A glutamate on one of the target's helices stands out at this site, because the starting nanobody met it from CDR1, CDR3 and the framework at once. The target is a bacterial DUF1993 domain-containing protein. All structures and binding effects described here were computed, and none was measured.

Target sequence: MKLSYFELTVPVVTKNLTNLKVIFLKGWDAAQAEGMSETVFLGQRLTEDMFSLSKQIQIATDIAKASPARLCGTDMITLEDNETTVAELVARIDKVIDHLTQYTPEQFEGAAERKIELSYMPGKFQFGKDFLPDFVLPNFFFHCTMAYALIRAQGVEIGKKDFVGSLKLHDKA

Starting nanobody: QVQLVESGGALVQPGGSLRLSCAASGFTIGSKAVRWYRQAPGKEREWVAGMNAFGFYASYEDSVKGRFTISRDDARNTVYLQMNSLKPEDTAVYYCNVKDRESYWGQGTQVTVSS

Numbering runs sequentially along each chain, without an antibody scheme, and the glutamate is the target's Glu34. Every replacement was made in the binder, and each variant was compared with the template, meaning the best design up to then.

## Variant 1: CDR3

Lys99 to Tyr, Asp100 to Asn and Arg101 to Gly together made predicted binding much weaker. In the template, Lys99 formed a salt bridge with the target's Glu34, Asp100 grazed its Gly155 and Val156, and Arg101 lay against its Glu157. The variant could not be placed reliably, so there were no new contacts to show which replacement was responsible.

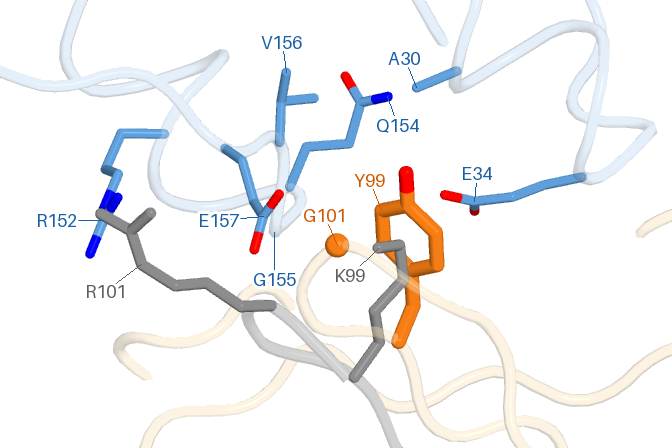
Lys99 to Tyr and Arg101 to Gly near the target's Glu34, Gly155 and Glu157, with old side chains gray, new ones orange and target residues blue. Here and below, any dashes link polar atoms that lie close in one sampled model; only those that persist from model to model count as bonds in the text.

## Variant 2: All three CDRs

Val34 to Thr, Asn52 to Leu and Arg101 to Gly were, in combination, probably neutral. Binder position 34 stayed out of contact. Leu52 gave up a hydrogen bond to the backbone of the target's Arg45 and rested against its Ala153 and Gln154, while Gly101 made a backbone hydrogen bond with its Gly155. The binder's Phe54 lost its packing, so gains and losses may have cancelled.

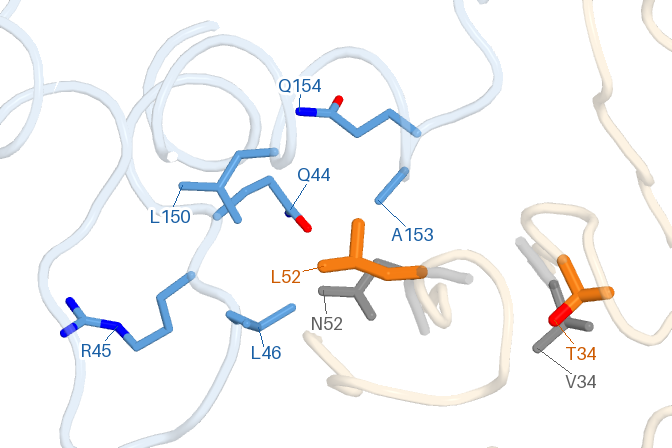
Asn52 to Leu and Val34 to Thr, with the target's Arg45, Ala153 and Gln154.

## Variant 3: CDR1 and CDR3

With Arg35 to Tyr, Arg101 to Lys and Ser103 to Lys, the binder was expected to hold the target far less tightly. No dependable pose emerged. Ser103 had made no lasting contact, whereas Arg35 had paired with the target's Glu34 and hydrogen-bonded to the backbone of its Gln154. Losing that arginine was a plausible cause, though it was not tested alone here.

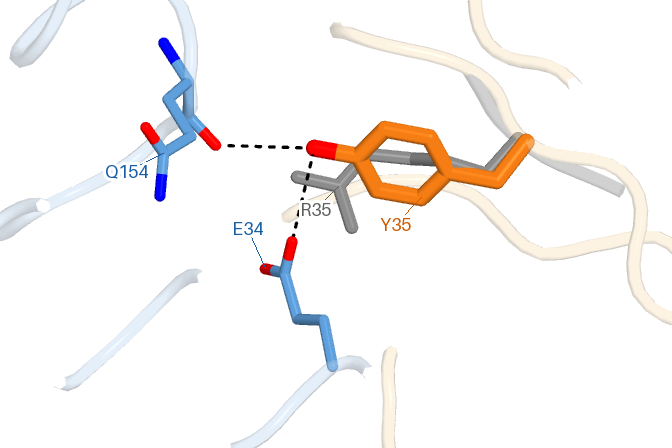
Arg35 to Tyr beside the target's Glu34 and Gln154.

## Variant 4: Position 33

Ala33 to Leu made modelled binding weaker. Both side chains sat against the target's Gln154, but with leucine the binder's Arg35 lost its hydrogen bond to that residue's backbone, and Ala53 lost its packing against the target's Ala153. The extra bulk probably nudged these neighbors away.

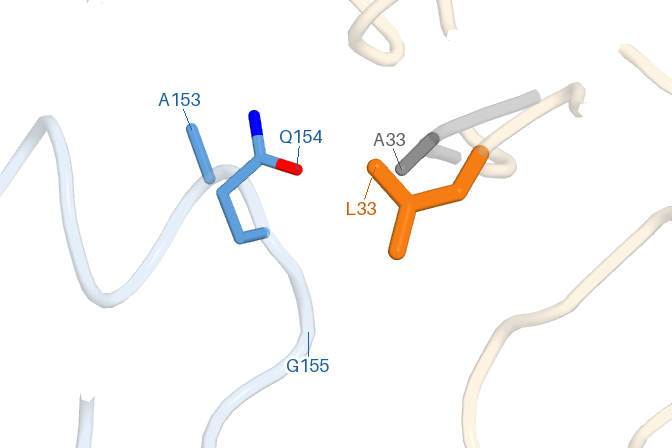
Ala33 to Leu next to the target's Ala153, Gln154 and Gly155.

## Variant 5: Position 99

Lys99 to Gln, in CDR3, probably gave a much worse binder. Lysine had supplied the salt bridge to the target's Glu34, along with packing and a backbone hydrogen bond at its Gly155. Glutamine only brushed the target's Gln154 and Gly155. It apparently surrendered the charge pair without offering useful surface in return.

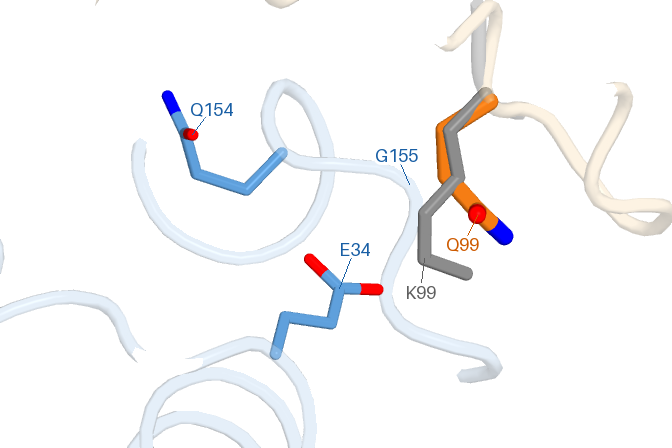
Lys99 to Gln, with the target's Glu34, Gln154 and Gly155.

## Variant 6: Position 100

With Asp100 to Asn, the binder was predicted to grip the target more firmly. Aspartate had hardly reached the target, whereas asparagine hydrogen-bonded to its Arg152. The binder's Arg101 also gained hydrogen bonds to the backbone of the target's Gly155 and Ile158. A neutral amide may have let CDR3 settle closer to this loop, which carries the acidic Glu157. This variant became the template.

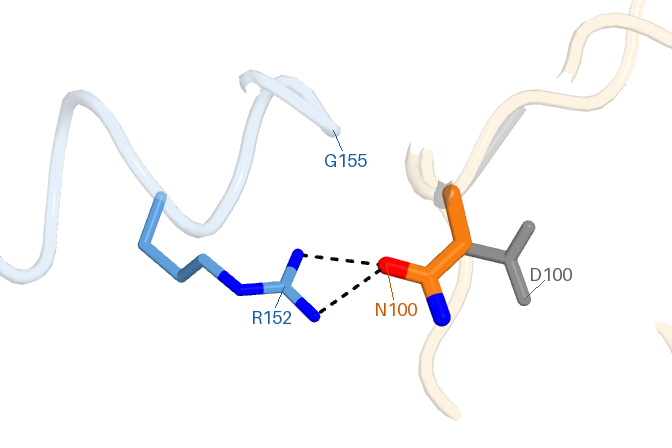
Asp100 to Asn near the target's Arg152 and Gly155.

## Variant 7: Positions 35, 57 and 101

Arg35 to His, Tyr57 to Leu and Arg101 to Trp weakened computed binding sharply. The replacements removed the arginine paired with the target's Glu34, a CDR2 ring lying across its Gln44, Arg45, Thr47 and Glu48, and the side chain beside its Glu157. The complex was too uncertain to apportion the loss.

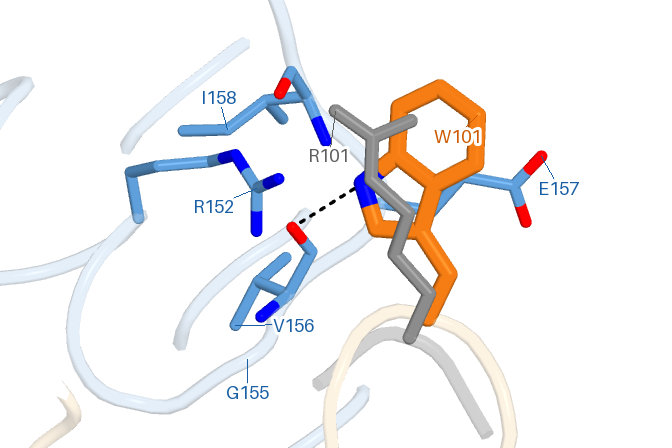
Arg101 to Trp, with the target's Arg152, Gly155, Glu157 and Ile158.

## Variant 8: CDR2 and CDR3

Phe56 to Leu, Lys99 to Tyr and Arg101 to Phe probably made a better binder. Leu56 kept the contact with the target's Thr47. Tyr99 lost the salt bridge but, unlike glutamine, lay against the target's Glu34, Gln154 and Gly155.

Arg101 had been close to the target's Arg152, positive against positive. Phe101 instead packed against that arginine and the target's Val156 and Glu157, keeping the backbone bond to Gly155. Trading repulsion for packing could explain the gain, but no replacement was isolated. All three entered the template.

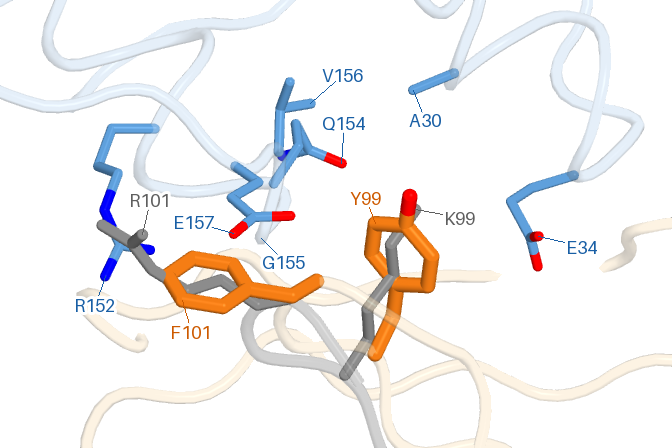
Arg101 to Phe and Lys99 to Tyr among the target's Glu34, Arg152, Gly155, Val156 and Glu157.

## Variant 9: CDR1 and CDR3

With Gly30 to Arg, Val34 to Thr and Tyr99 to Lys, the binder was expected to bind more avidly. Neither CDR1 position made a lasting contact, before or after. Lys99 restored the salt bridge to the target's Glu34, and the framework residues Tyr37 and Trp47 gained hydrogen bonds to the same glutamate. The binder's Arg35 gained one to the target's Gln154. This richer polar network was a likely explanation, although the CDR1 replacements may have helped indirectly. All three were carried forward.

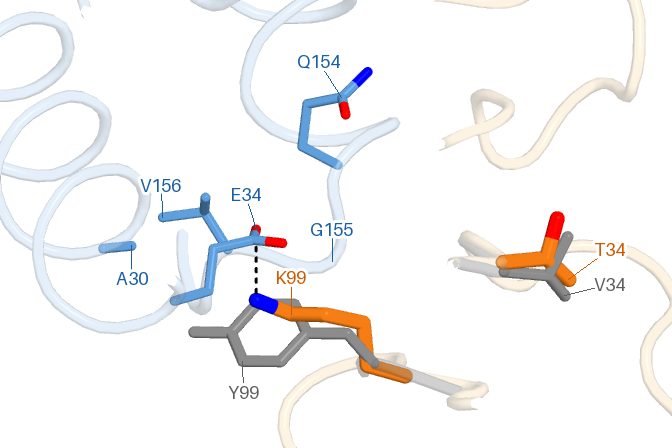
Tyr99 to Lys and Val34 to Thr, with the target's Glu34, Gln154 and Gly155.

## Variant 10: CDR2

Leu56 to Val, Tyr57 to Ser and Ser59 to Asn made predicted binding far weaker. Tyr57 had covered the target's Gln44, Arg45, Thr47 and Glu48 and hydrogen-bonded to the backbone of its Gly43. Serine reached just the target's Leu46 and Arg45 backbone. Val56 only skimmed the surface, and Asn59 lost the hydrogen bond to the target's Gln44. Together they seem to have loosened CDR2's hold on this loop.

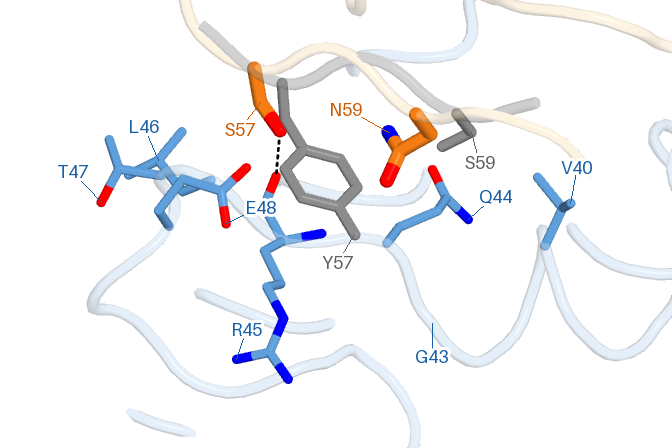
Tyr57 to Ser and Ser59 to Asn along the target's stretch from Gly43 to Glu48.

## Variant 11: Position 35

Arg35 to Ser, in CDR1, probably gave a worse binder. Arginine had linked the target's Glu34 and Gln154, while serine kept no stable contact, and the binder's Trp47 also lost its hydrogen bond to the glutamate. Length and positive charge both appeared useful here.

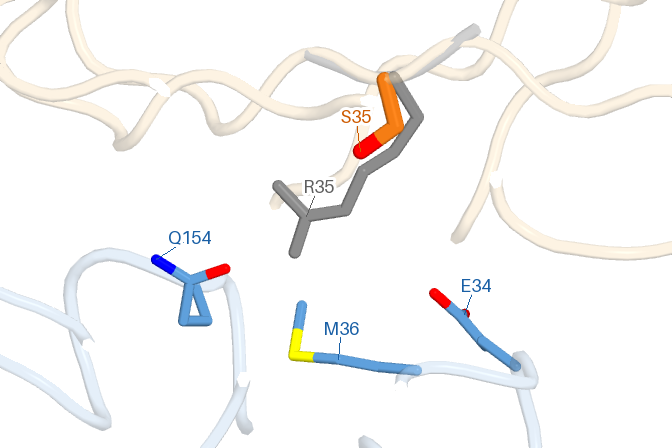
Arg35 to Ser, with the target's Glu34, Met36 and Gln154.

## Variant 12: Position 57

With Tyr57 to Asp, the binder was modelled as holding the target much less well. The ring's broad contact shrank to the target's Thr47, and the new carboxylate sat near its Glu48. Lost packing and charge repulsion probably both contributed. Farther away, the binder's Tyr37 and Trp47 lost hydrogen bonds to the target's Glu34.

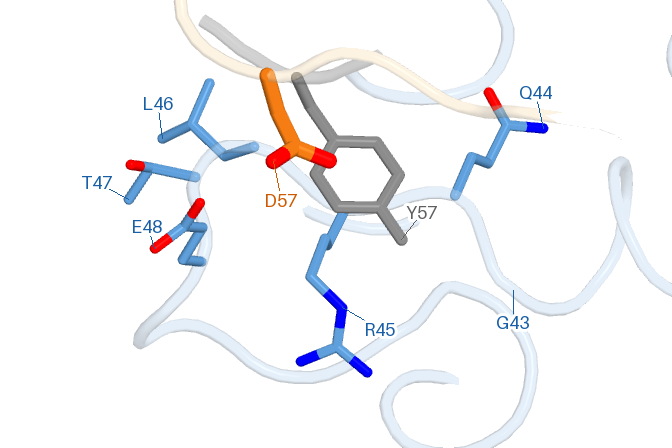
Tyr57 to Asp near the target's Gln44, Arg45, Thr47 and Glu48.

## Variant 13: Position 54

Phe54 to Ser made computed binding weaker. This CDR2 phenylalanine had rested on the target's Leu46 and Ala153, but serine scarcely reached the leucine. A small polar group presumably left that nonpolar patch uncovered.

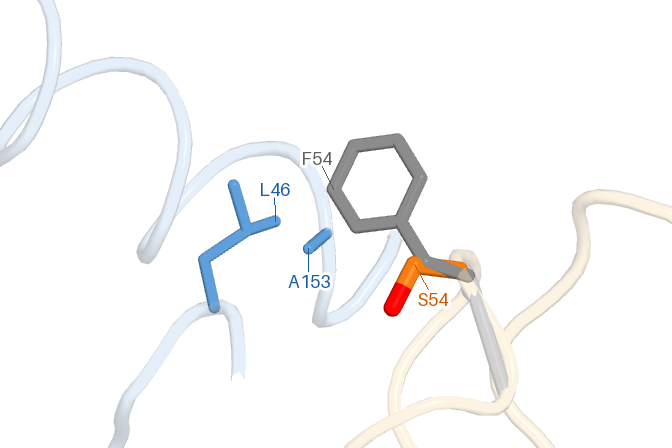
Phe54 to Ser beside the target's Leu46 and Ala153.

## Variant 14: CDR1 and CDR2

Ala33 to Asn, Phe54 to Tyr and Tyr57 to Lys probably produced a far worse binder. Asn33 hydrogen-bonded to the backbone of the target's Ala153 and Gln154, and Lys57 formed a salt bridge with its Glu48. However, Tyr54 held no contact, the ring at 57 was gone, and the binder's Asn52 lost its bonds to the backbone of the target's Arg45 and Leu46. The new polar pairings apparently could not repay those losses.

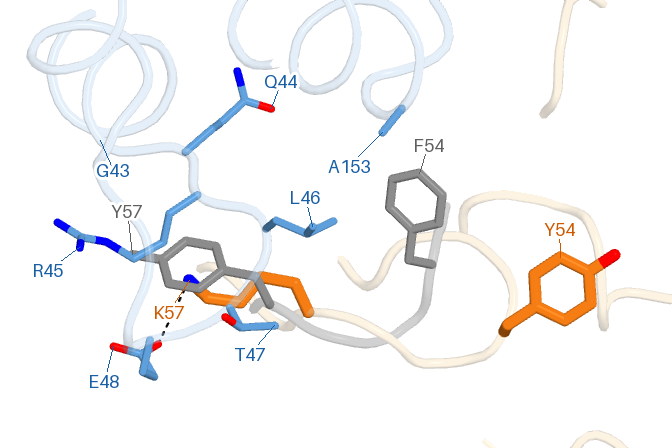
Tyr57 to Lys and Phe54 to Tyr, with the target's Leu46, Glu48 and Ala153.

## Variant 15: Position 54

With Phe54 to Leu, the binder was expected to bind about as before. Leucine no longer reached the target's Ala153 but stayed against its Leu46. Set beside the serine result, this suggested that hydrophobic contact mattered more than aromaticity. The template kept phenylalanine.

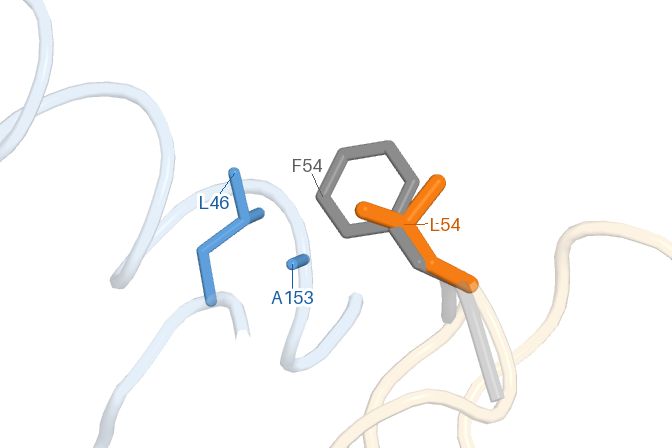
Phe54 to Leu beside the target's Leu46 and Ala153.

## Variant 16: Positions 35, 52 and 56

Arg35 to Leu, Asn52 to Asp and Leu56 to Arg greatly weakened predicted binding. No trustworthy pose was found. Leucine could not reproduce the salt bridge to the target's Glu34, and aspartate lacked the amide donor that Asn52 could offer the target's backbone. Arg56 put a charge where leucine had met the target's Thr47. Their separate effects remained unknown.

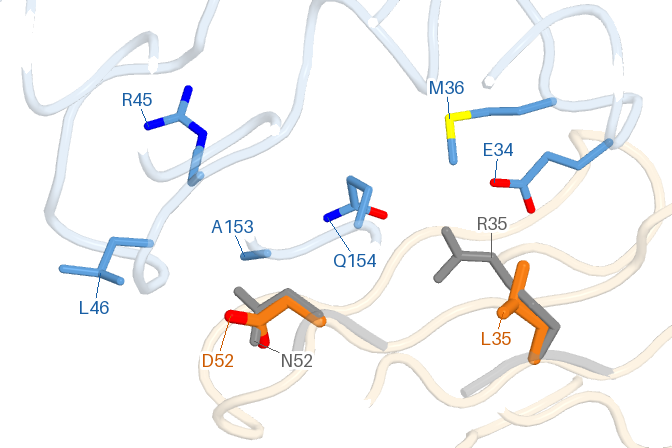
Arg35 to Leu and Asn52 to Asp, laid onto the template's pose near the target's Glu34, Arg45, Leu46 and Gln154.

## The resulting design

Variant 9 was the best overall, with a confidently modelled interface and far stronger predicted binding than the start. It carried Gly30 to Arg, Val34 to Thr, Phe56 to Leu, Asp100 to Asn and Arg101 to Phe.

Final sequence: QVQLVESGGALVQPGGSLRLSCAASGFTIRSKATRWYRQAPGKEREWVAGMNAFGLYASYEDSVKGRFTISRDDARNTVYLQMNSLKPEDTAVYYCNVKNFESYWGQGTQVTVSS

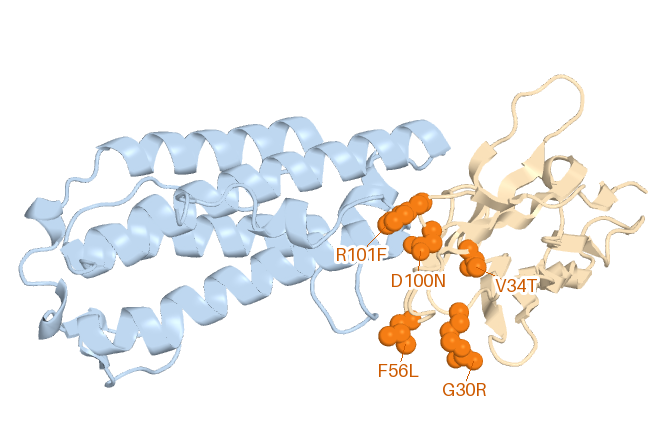
The whole final complex, with the target pale blue, the binder pale orange and side chains that differ from the start as orange spheres.

The predictions favored surrounding the target's Glu34 with positive charges from the binder's Arg35 and Lys99, backed by hydrogen bonds from Tyr37 and Trp47. In CDR2, they favored Tyr57 spread over the target's Gln44 to Glu48 loop, and Phe or Leu at 54 against its Leu46. Near the target's Arg152, they favored the binder's Asn100, the only gain isolated, and more tentatively Phe101.

They argued against removing Arg35, putting Gln at 99, adding bulk at 33, placing a small polar residue at 54, or trading the ring at 57 for a short or charged side chain.